Target, a DUF4258 domain-containing protein from Bdellovibrionales: MPIKKVTVIQDVITALEGGALIPSKHALLQMKERNIDLSDVEEAVYRAVREEQKDSLTEQGMDWKYAIRGMNDNGDKDLRLVVVYLDAPKMLLVTAIDKNK

Starting design, an 81-residue minibinder: DESEEEKELLIMLLMWLARQLARASGLSPSEERSLFEELRKFAESSRGDPEVLNEVKKALEKYASSPATFVDALAAFLEDQ

Predicted starting complex, target first:
């Protein structure tokens, strides 16, 4: 079982600020379907806490998918964001869900 | 129609990546708007043309010295079926 990272929220913030937080096509589709924009994601990242019980392994079992949870600035969207580490400093956003919907 | 959906997702990706590049490179608001317009123009005119990636790379190099993450993300999106 791969070792879990413990600095996930800080690493996501670093990726976001460094231009290295990349959405998958699946995440973009979820955002479109749920009217989540980039501002909602950015705002949620800065408010995020770990949702460790929602962490899971990738299909190949070689990496962890990490869940974080945060609200946007307006407070109308409560986002679960799921990320995977790529080649540092890049991170992939694989899931974006608004729990208020 | 999936072709229109793919175009919408491509535009979303380009706007996402342009915003991140603008933040990382310290672009002015006018430079950011110019970058978005150039990328939107390529996305709207693209018909799966292999030249789209090259033109996007040229536009990014105008505003940033190292767009590798952006180009890699775009290339991965275009190859995903």
């Amino acid at each position: 079982m791969p070792i879990k990272k413990v600095t996930v929220i800080q690493d996501v913030i670093t990726a976001l600020e460094g231009g290295a937080l990349i959405p998958s096509k699946h995440a973009l589709l979820q955002m479109k379907e749920r009217n989540i924009d980039l501002s909602d994601v950015e705002e949620a990242v800065y408010r995020a806490v770990r949702e460790e019980q929602k962490d899971s392994l990738t299909e190949q079992g070689m990496d962890w998918k990490y869940a974080i949870r945060g609200m946007n600035d307006n407070g109308d969207k409560d986002l679960r964001l799921v990320v995977v580490y790529l080649d540092a400093p890049k991170m992939l956003l694989v899931t974006a869900i608004d729990k208020n919907k | 129609d999936e072709s229109e959906e793919e175009k919408e997702l491509l535009i979303m990706l380009l706007m996402w990546l342009a915003r991140q590049l603008a933040r990382a490179s310290g672009l002015s608001p006018s430079e950011e708007r110019s970058l978005f317009e150039e990328l939107r123009k390529f996305a709207e005119s693209s018909r799966g043309d292999p030249e789209v990636l090259n033109e996007v790379k040229k536009a990014l190099e105008k505003y940033a010295s190292s767009p590798a993450t952006f180009v890699d993300a775009l290339a991965a999106f275009l190859e995903d079926q």

The site centred on the target's L21–P23 strand and the helix running from K25 to K32. Binder helix 1 lay across it, with L9, M12 and L13 against target L28 and W16 among target L21, P23, M31, L38, V41 and L93. Around these, binder E6 and E8 paired with target K25 and K32, and binder R19 and R23 with target E42. Helix 4 covered target I22 and K25. All structures and outcomes here were predicted, not measured, and may not reflect real binding.

The first mutant, L13E/R19K/R23L, was expected to weaken the complex severely, and could not be placed reliably on the target. Binder L13 had rested on target P23 and L28, a nonpolar patch where a carboxylate would be costly to bury. Both arginines facing target E42 also changed, so the blame could not be assigned.

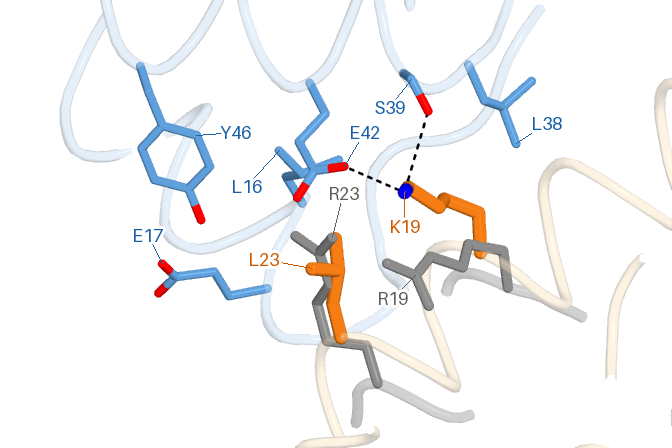
R19K and R23L near target L38 and E42, with old side chains gray, new ones orange and target residues blue. Only one of the repeated predictions is pictured each time, with dashes for its possible hydrogen bonds; the description keeps to bonds found in a majority of the models.

Under E5R/L9F, the predicted interface became far weaker, with no trustworthy binding mode. Binder L9 had fitted among target K25, L28, L29 and K32, where a rigid ring may have been too bulky. E5 only grazed the target, but an arginine there could have repelled target K32.

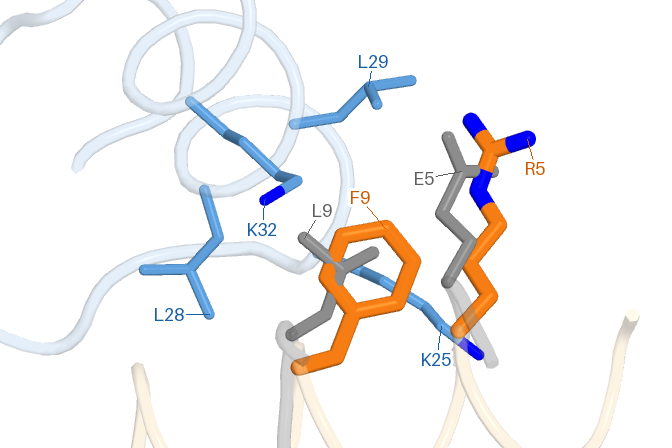
L9F and E5R beside target K25, L28, L29 and K32.

With A76R/D80E, the binder gripped better in the model, and this mutant became the parent. Binder R76 reached target L86, where alanine had made no steady contact. E80 kept the hydrogen bond from its own backbone to target K25, packed against S24 and K25, and hydrogen-bonded to the target backbone at K25 and H26. Glutamate's extra methylene plausibly let it reach the start of that helix, where free amides welcome a carboxylate. Binder F77 also gained a backbone hydrogen bond to target K25.

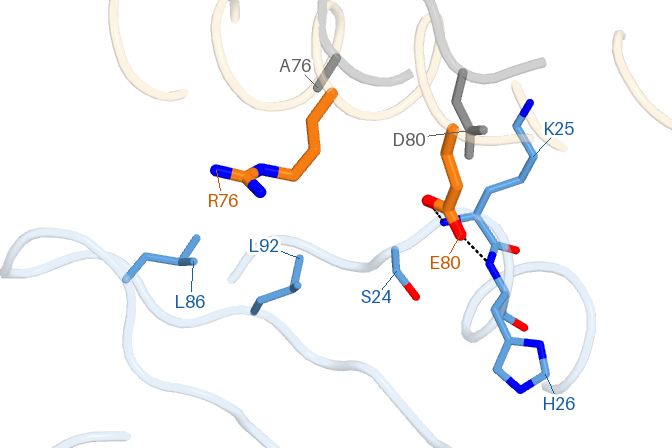
D80E and A76R with target S24, K25, H26 and L86.

E8D/R19Y/A73E seemed to diminish predicted affinity sharply. The new contacts looked reasonable: binder D8 still paired with target K32, Y19 stayed on L38 and hydrogen-bonded to E42, and E73 paired with K90. However, binder D72 lost its own salt bridge to target K90, R76 left target L86 and R23 left target E17. Putting a charge against target I22 may have disturbed helix 4, though no edit was isolated.

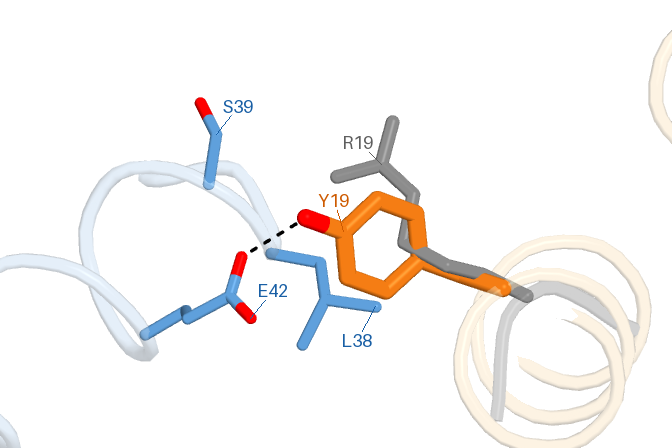
R19Y beside target L38, S39 and E42.

Introduced into the parent, E8Q/W16Q produced a large loss in computed binding and left the pose uncertain. Binder W16 had filled the broad hydrophobic patch around target L21, M31 and L38 while hydrogen-bonding to the L21 backbone. Glutamine could hardly cover that surface, making it the likelier culprit, although binder position 8 also lost its charge opposite target K32.

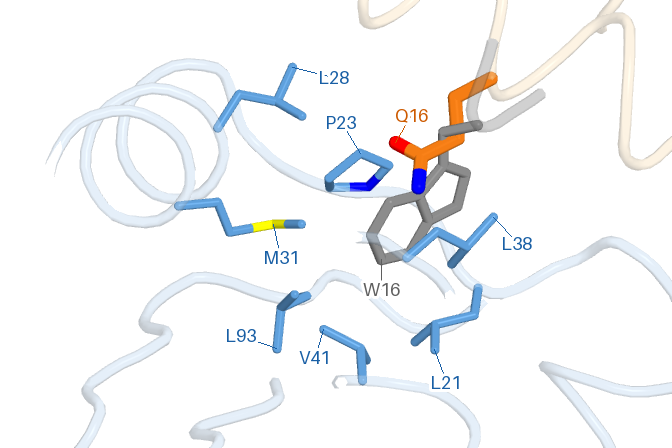
W16Q, laid onto the earlier design's pose, among target L21, P23, M31, L38 and L93.

E5Q/E80M was expected to weaken the complex. Binder position 5 stayed marginal, whereas M80 merely brushed target K25. The hydrogen bonds of E80 were gone, as was the one from binder F77, suggesting that this spot needed a polar acceptor as well as length.

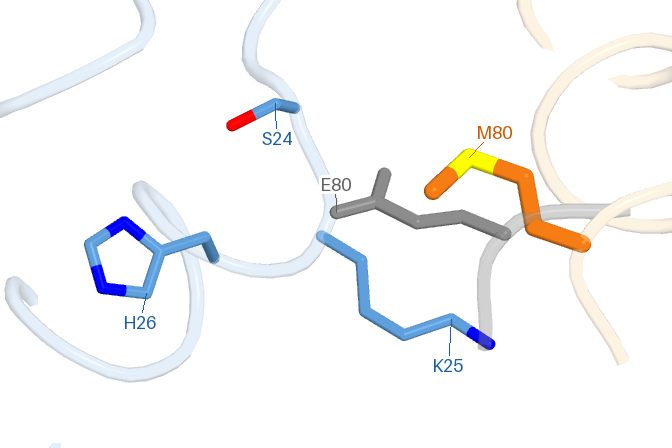
E80M near target S24, K25 and H26.

Under E8A/A24G, the modelled interface became weaker. Binder A8 still touched target K32 but could not form the salt bridge, and G24 lost alanine's contact with target G18. Glycine may also have loosened helix 1, and the two edits could not be separated.

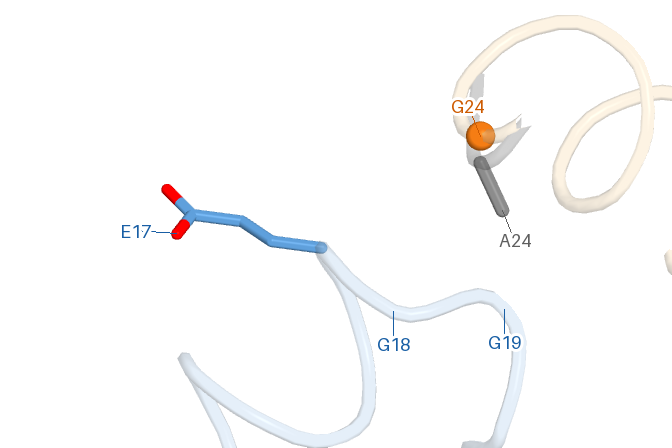
A24G opposite target E17, G18 and G19.

With L17I/Q20M, the predicted grip improved, and both edits were carried forward. Binder position 17 made no steady contact either way. Q20 had hydrogen-bonded to the target backbone at A20 and L21, while M20 instead packed against L16, G19 and L21. A flexible nonpolar chain apparently suited this surface, even though binder W16 lost contact with target V41, A24 left target G18 and R23 shifted from target E17 to L16.

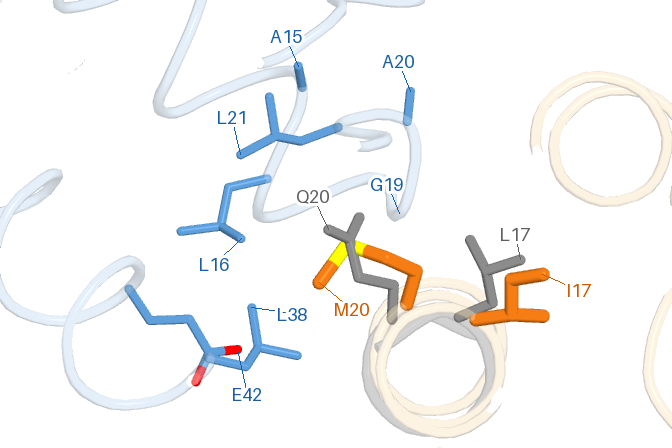
Q20M and L17I with target L16, G19, A20 and L21.

L21V/R23N/E37R seemed to enhance computed affinity and became the next parent. Binder positions 21 and 37 had no steady target contact before or after. Binder N23 gave up arginine's salt bridge with target E42 and hydrogen-bonded to the backbone of target L16. A short amide may have been a better fit there, though the other edits could have helped through the binder's fold.

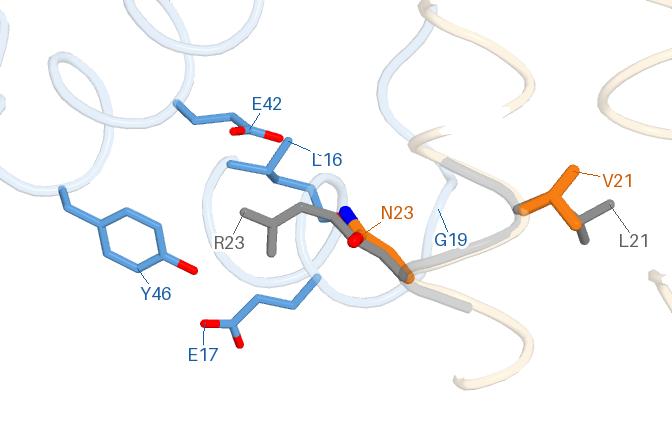
R23N and L21V near target L16, E17 and E42.

Introduced next, E8P/M20F/D72R produced a steep loss in predicted binding, with no dependable placement on the target. Each edit carried a risk. Proline could distort helix 1, phenylalanine might not fit where methionine had lain against target L16, G19 and L21, and binder R72 put a positive charge near target K90.

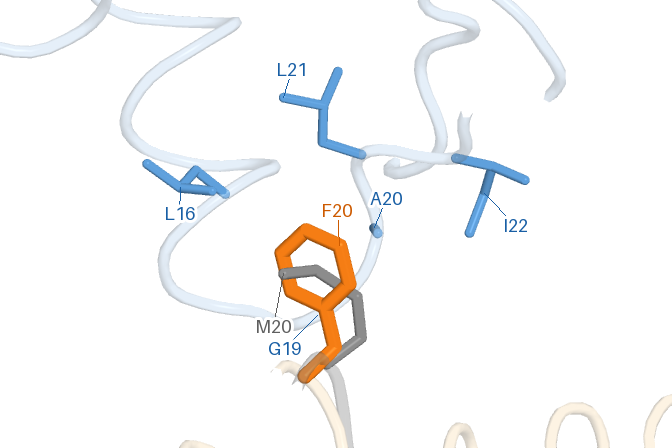
M20F beside target L16, G19 and L21.

E8D/L9F/A24L was expected to weaken the complex greatly, and again no convincing pose emerged. Both mutants containing L9F had now fared this way, consistent with limited room between target K25, L28, L29 and K32. This remained an inference, since leucine at binder position 24 could also have crowded target E17–G19.

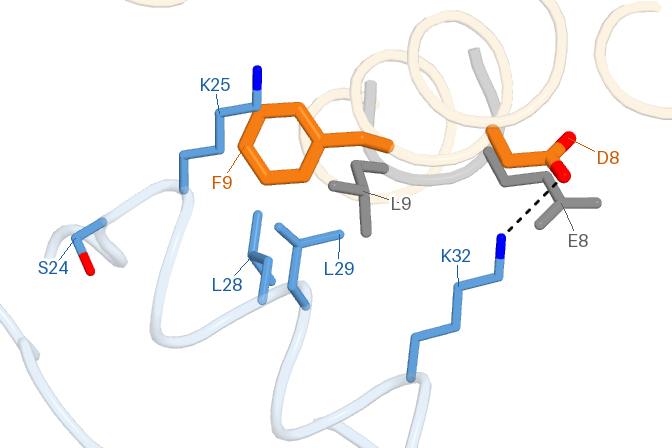
L9F and E8D with target K25, L28, L29 and K32.

Under R47L/F70Y, the computed interface became stronger, and this mutant took over as parent. Binder position 47, in a loop, stayed clear of the target. Y70 kept phenylalanine's packing on target G19, added contact with I22 and hydrogen-bonded to the G19 backbone. The hydroxyl probably helped by satisfying an exposed backbone group without sacrificing the ring. Binder N23 also picked up contact with target E17.

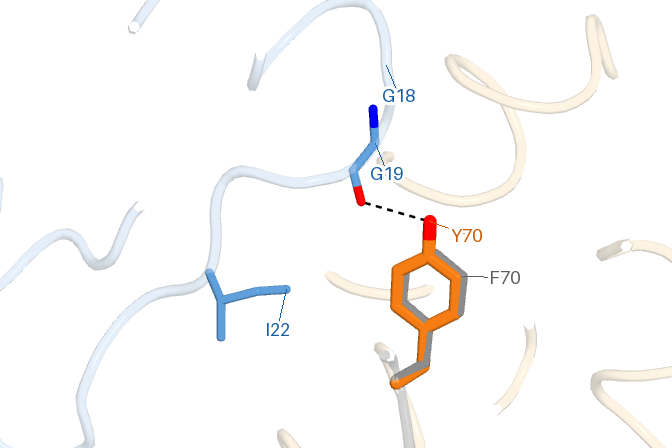
F70Y next to target G18, G19 and I22.

With E6W/F77Y, the binder was predicted to grip far worse. Binder W6 only skimmed target K25, where glutamate had formed a salt bridge. Y77 still lay on K25 but lost both the backbone hydrogen bond and the contact with target L28, perhaps because a hydroxyl was unwelcome by that leucine. Elsewhere, binder E5, A73 and E80 lost packing contacts, and R76 came close to the like-charged target K90.

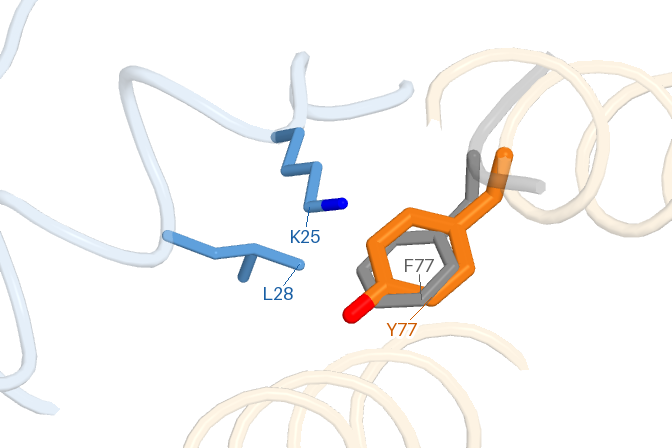
F77Y beside target K25 and L28.

S3E/A68D seemed to leave predicted affinity intact, so the parent was retained. Neither binder position had a steady target contact before or after. Binder E80 lost its hydrogen bond to the target H26 backbone, at no evident cost.

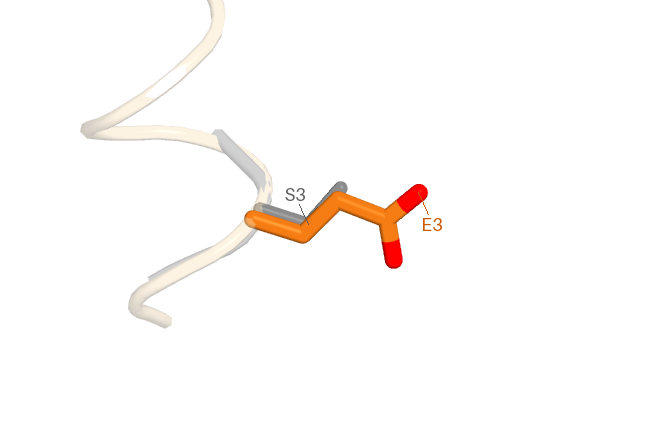
S3E, with no target residue close enough to be drawn.

Introduced into the same parent, E8D/E31Q produced no net change in modelled binding and was not kept. The shorter binder D8 still packed and paired with target K32, and binder position 31 lay off the interface. This suggested that the earlier losses involving E8D came mainly from its companion edits.

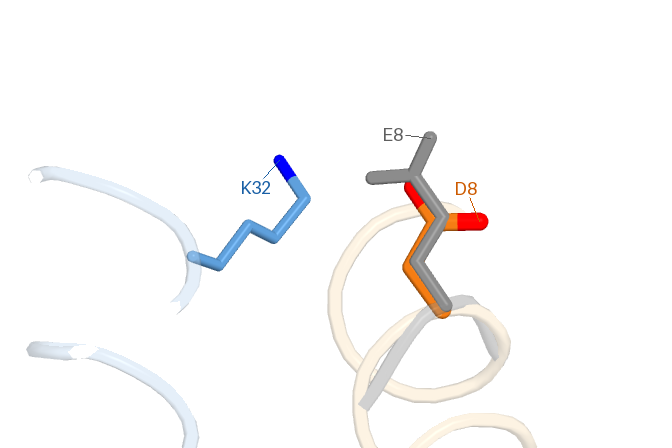
E8D facing target K32.

E4Q/L13F was expected to leave the complex about as stable, and the parent stood. Binder position 4 made no steady contact. F13 held target P23 and L28 and added I22, while binder W16 gained target L28 and Y70 lost its packing on target G19. This hydrophobic patch apparently had room for a ring but offered no net reward.

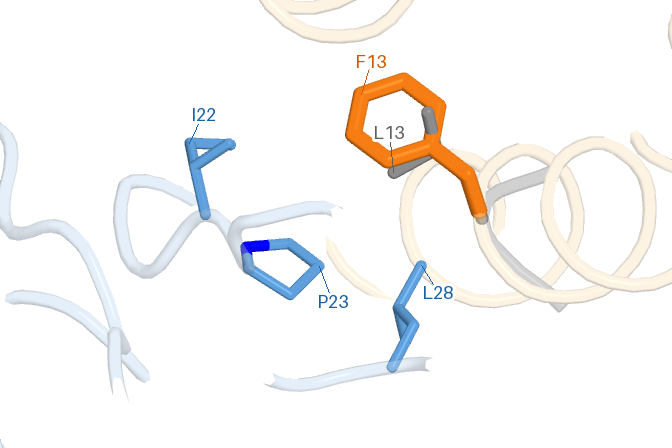
L13F against target I22, P23 and L28.

Under E5L/E44A, the predicted interface became neither stronger nor weaker, and the edits were dropped. Binder L5 touched target K32 as well as L29, but binder E8 stopped packing on K32, so one contact may simply have replaced another. Binder position 44 remained away from the target.

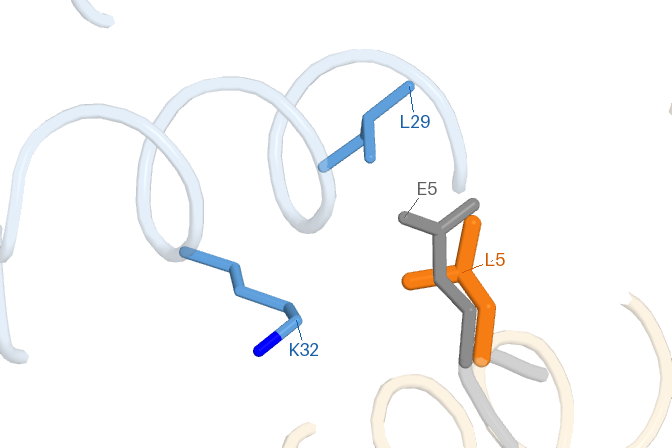
E5L near target L29 and K32.

With E8D/T69P, the computed grip was about the same, leaving the parent in place. Binder D8 touched target K32 without a salt bridge this time. P69 lost threonine's contact with target I22 and scarcely reached K90, and binder Y70 no longer packed on target G19. The contacts did not explain why these losses were tolerated.

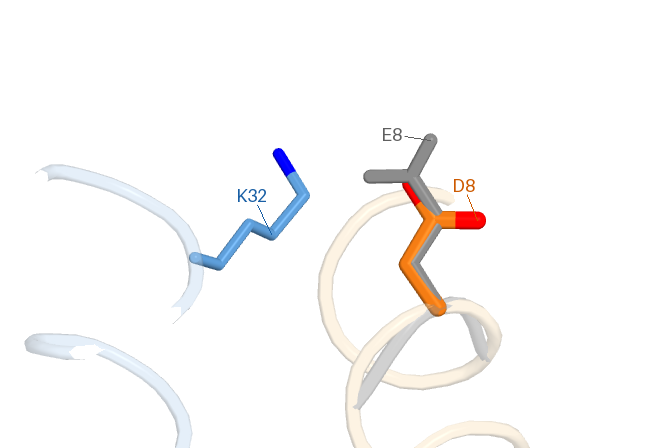
E8D alongside target K32.

The best design overall was the parent that emerged from R47L/F70Y, carrying L17I/Q20M/L21V/R23N/E37R/R47L/F70Y/A76R/D80E. It was predicted to bind far better than the starting design, with a confidently modelled interface.

Final design: DESEEEKELLIMLLMWIARMVANASGLSPSEERSLFRELRKFAESSLGDPEVLNEVKKALEKYASSPATYVDALARFLEEQ

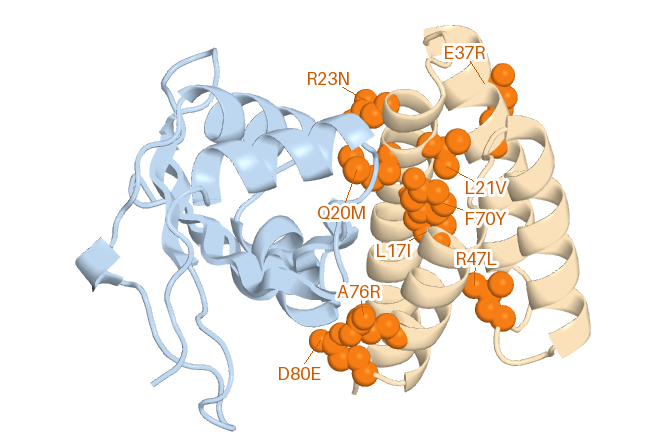
The whole final complex, with the target pale blue, the binder pale orange and side chains that differ from the start as orange spheres.

For this target, the predictions favored a hydrophobic face on binder helix 1: leucine at 9, methionine at 12 and leucine or phenylalanine at 13 against target L28, tryptophan at 16 among target L21, P23, M31 and L38, and methionine at 20 by target L16. Around it, the favored designs kept binder E6 opposite target K25, an acid at 8 near target K32, and R19 by target E42. They also engaged the target backbone, with binder N23 at L16, Y70 at G19 and E80 at K25 and H26. Helix 4 completed the interface, with A73 on target I22, R76 on target L86 and F77 on target K25 and L28.

Because edits were always tested together, the cautions were inferences too. The predictions argued against charge at binder positions 13 and 73, phenylalanine at 9 or 20, a smaller polar residue at 16, proline or glycine within helix 1, tyrosine at 77, and nonpolar replacements for the glutamates at 6 and 80.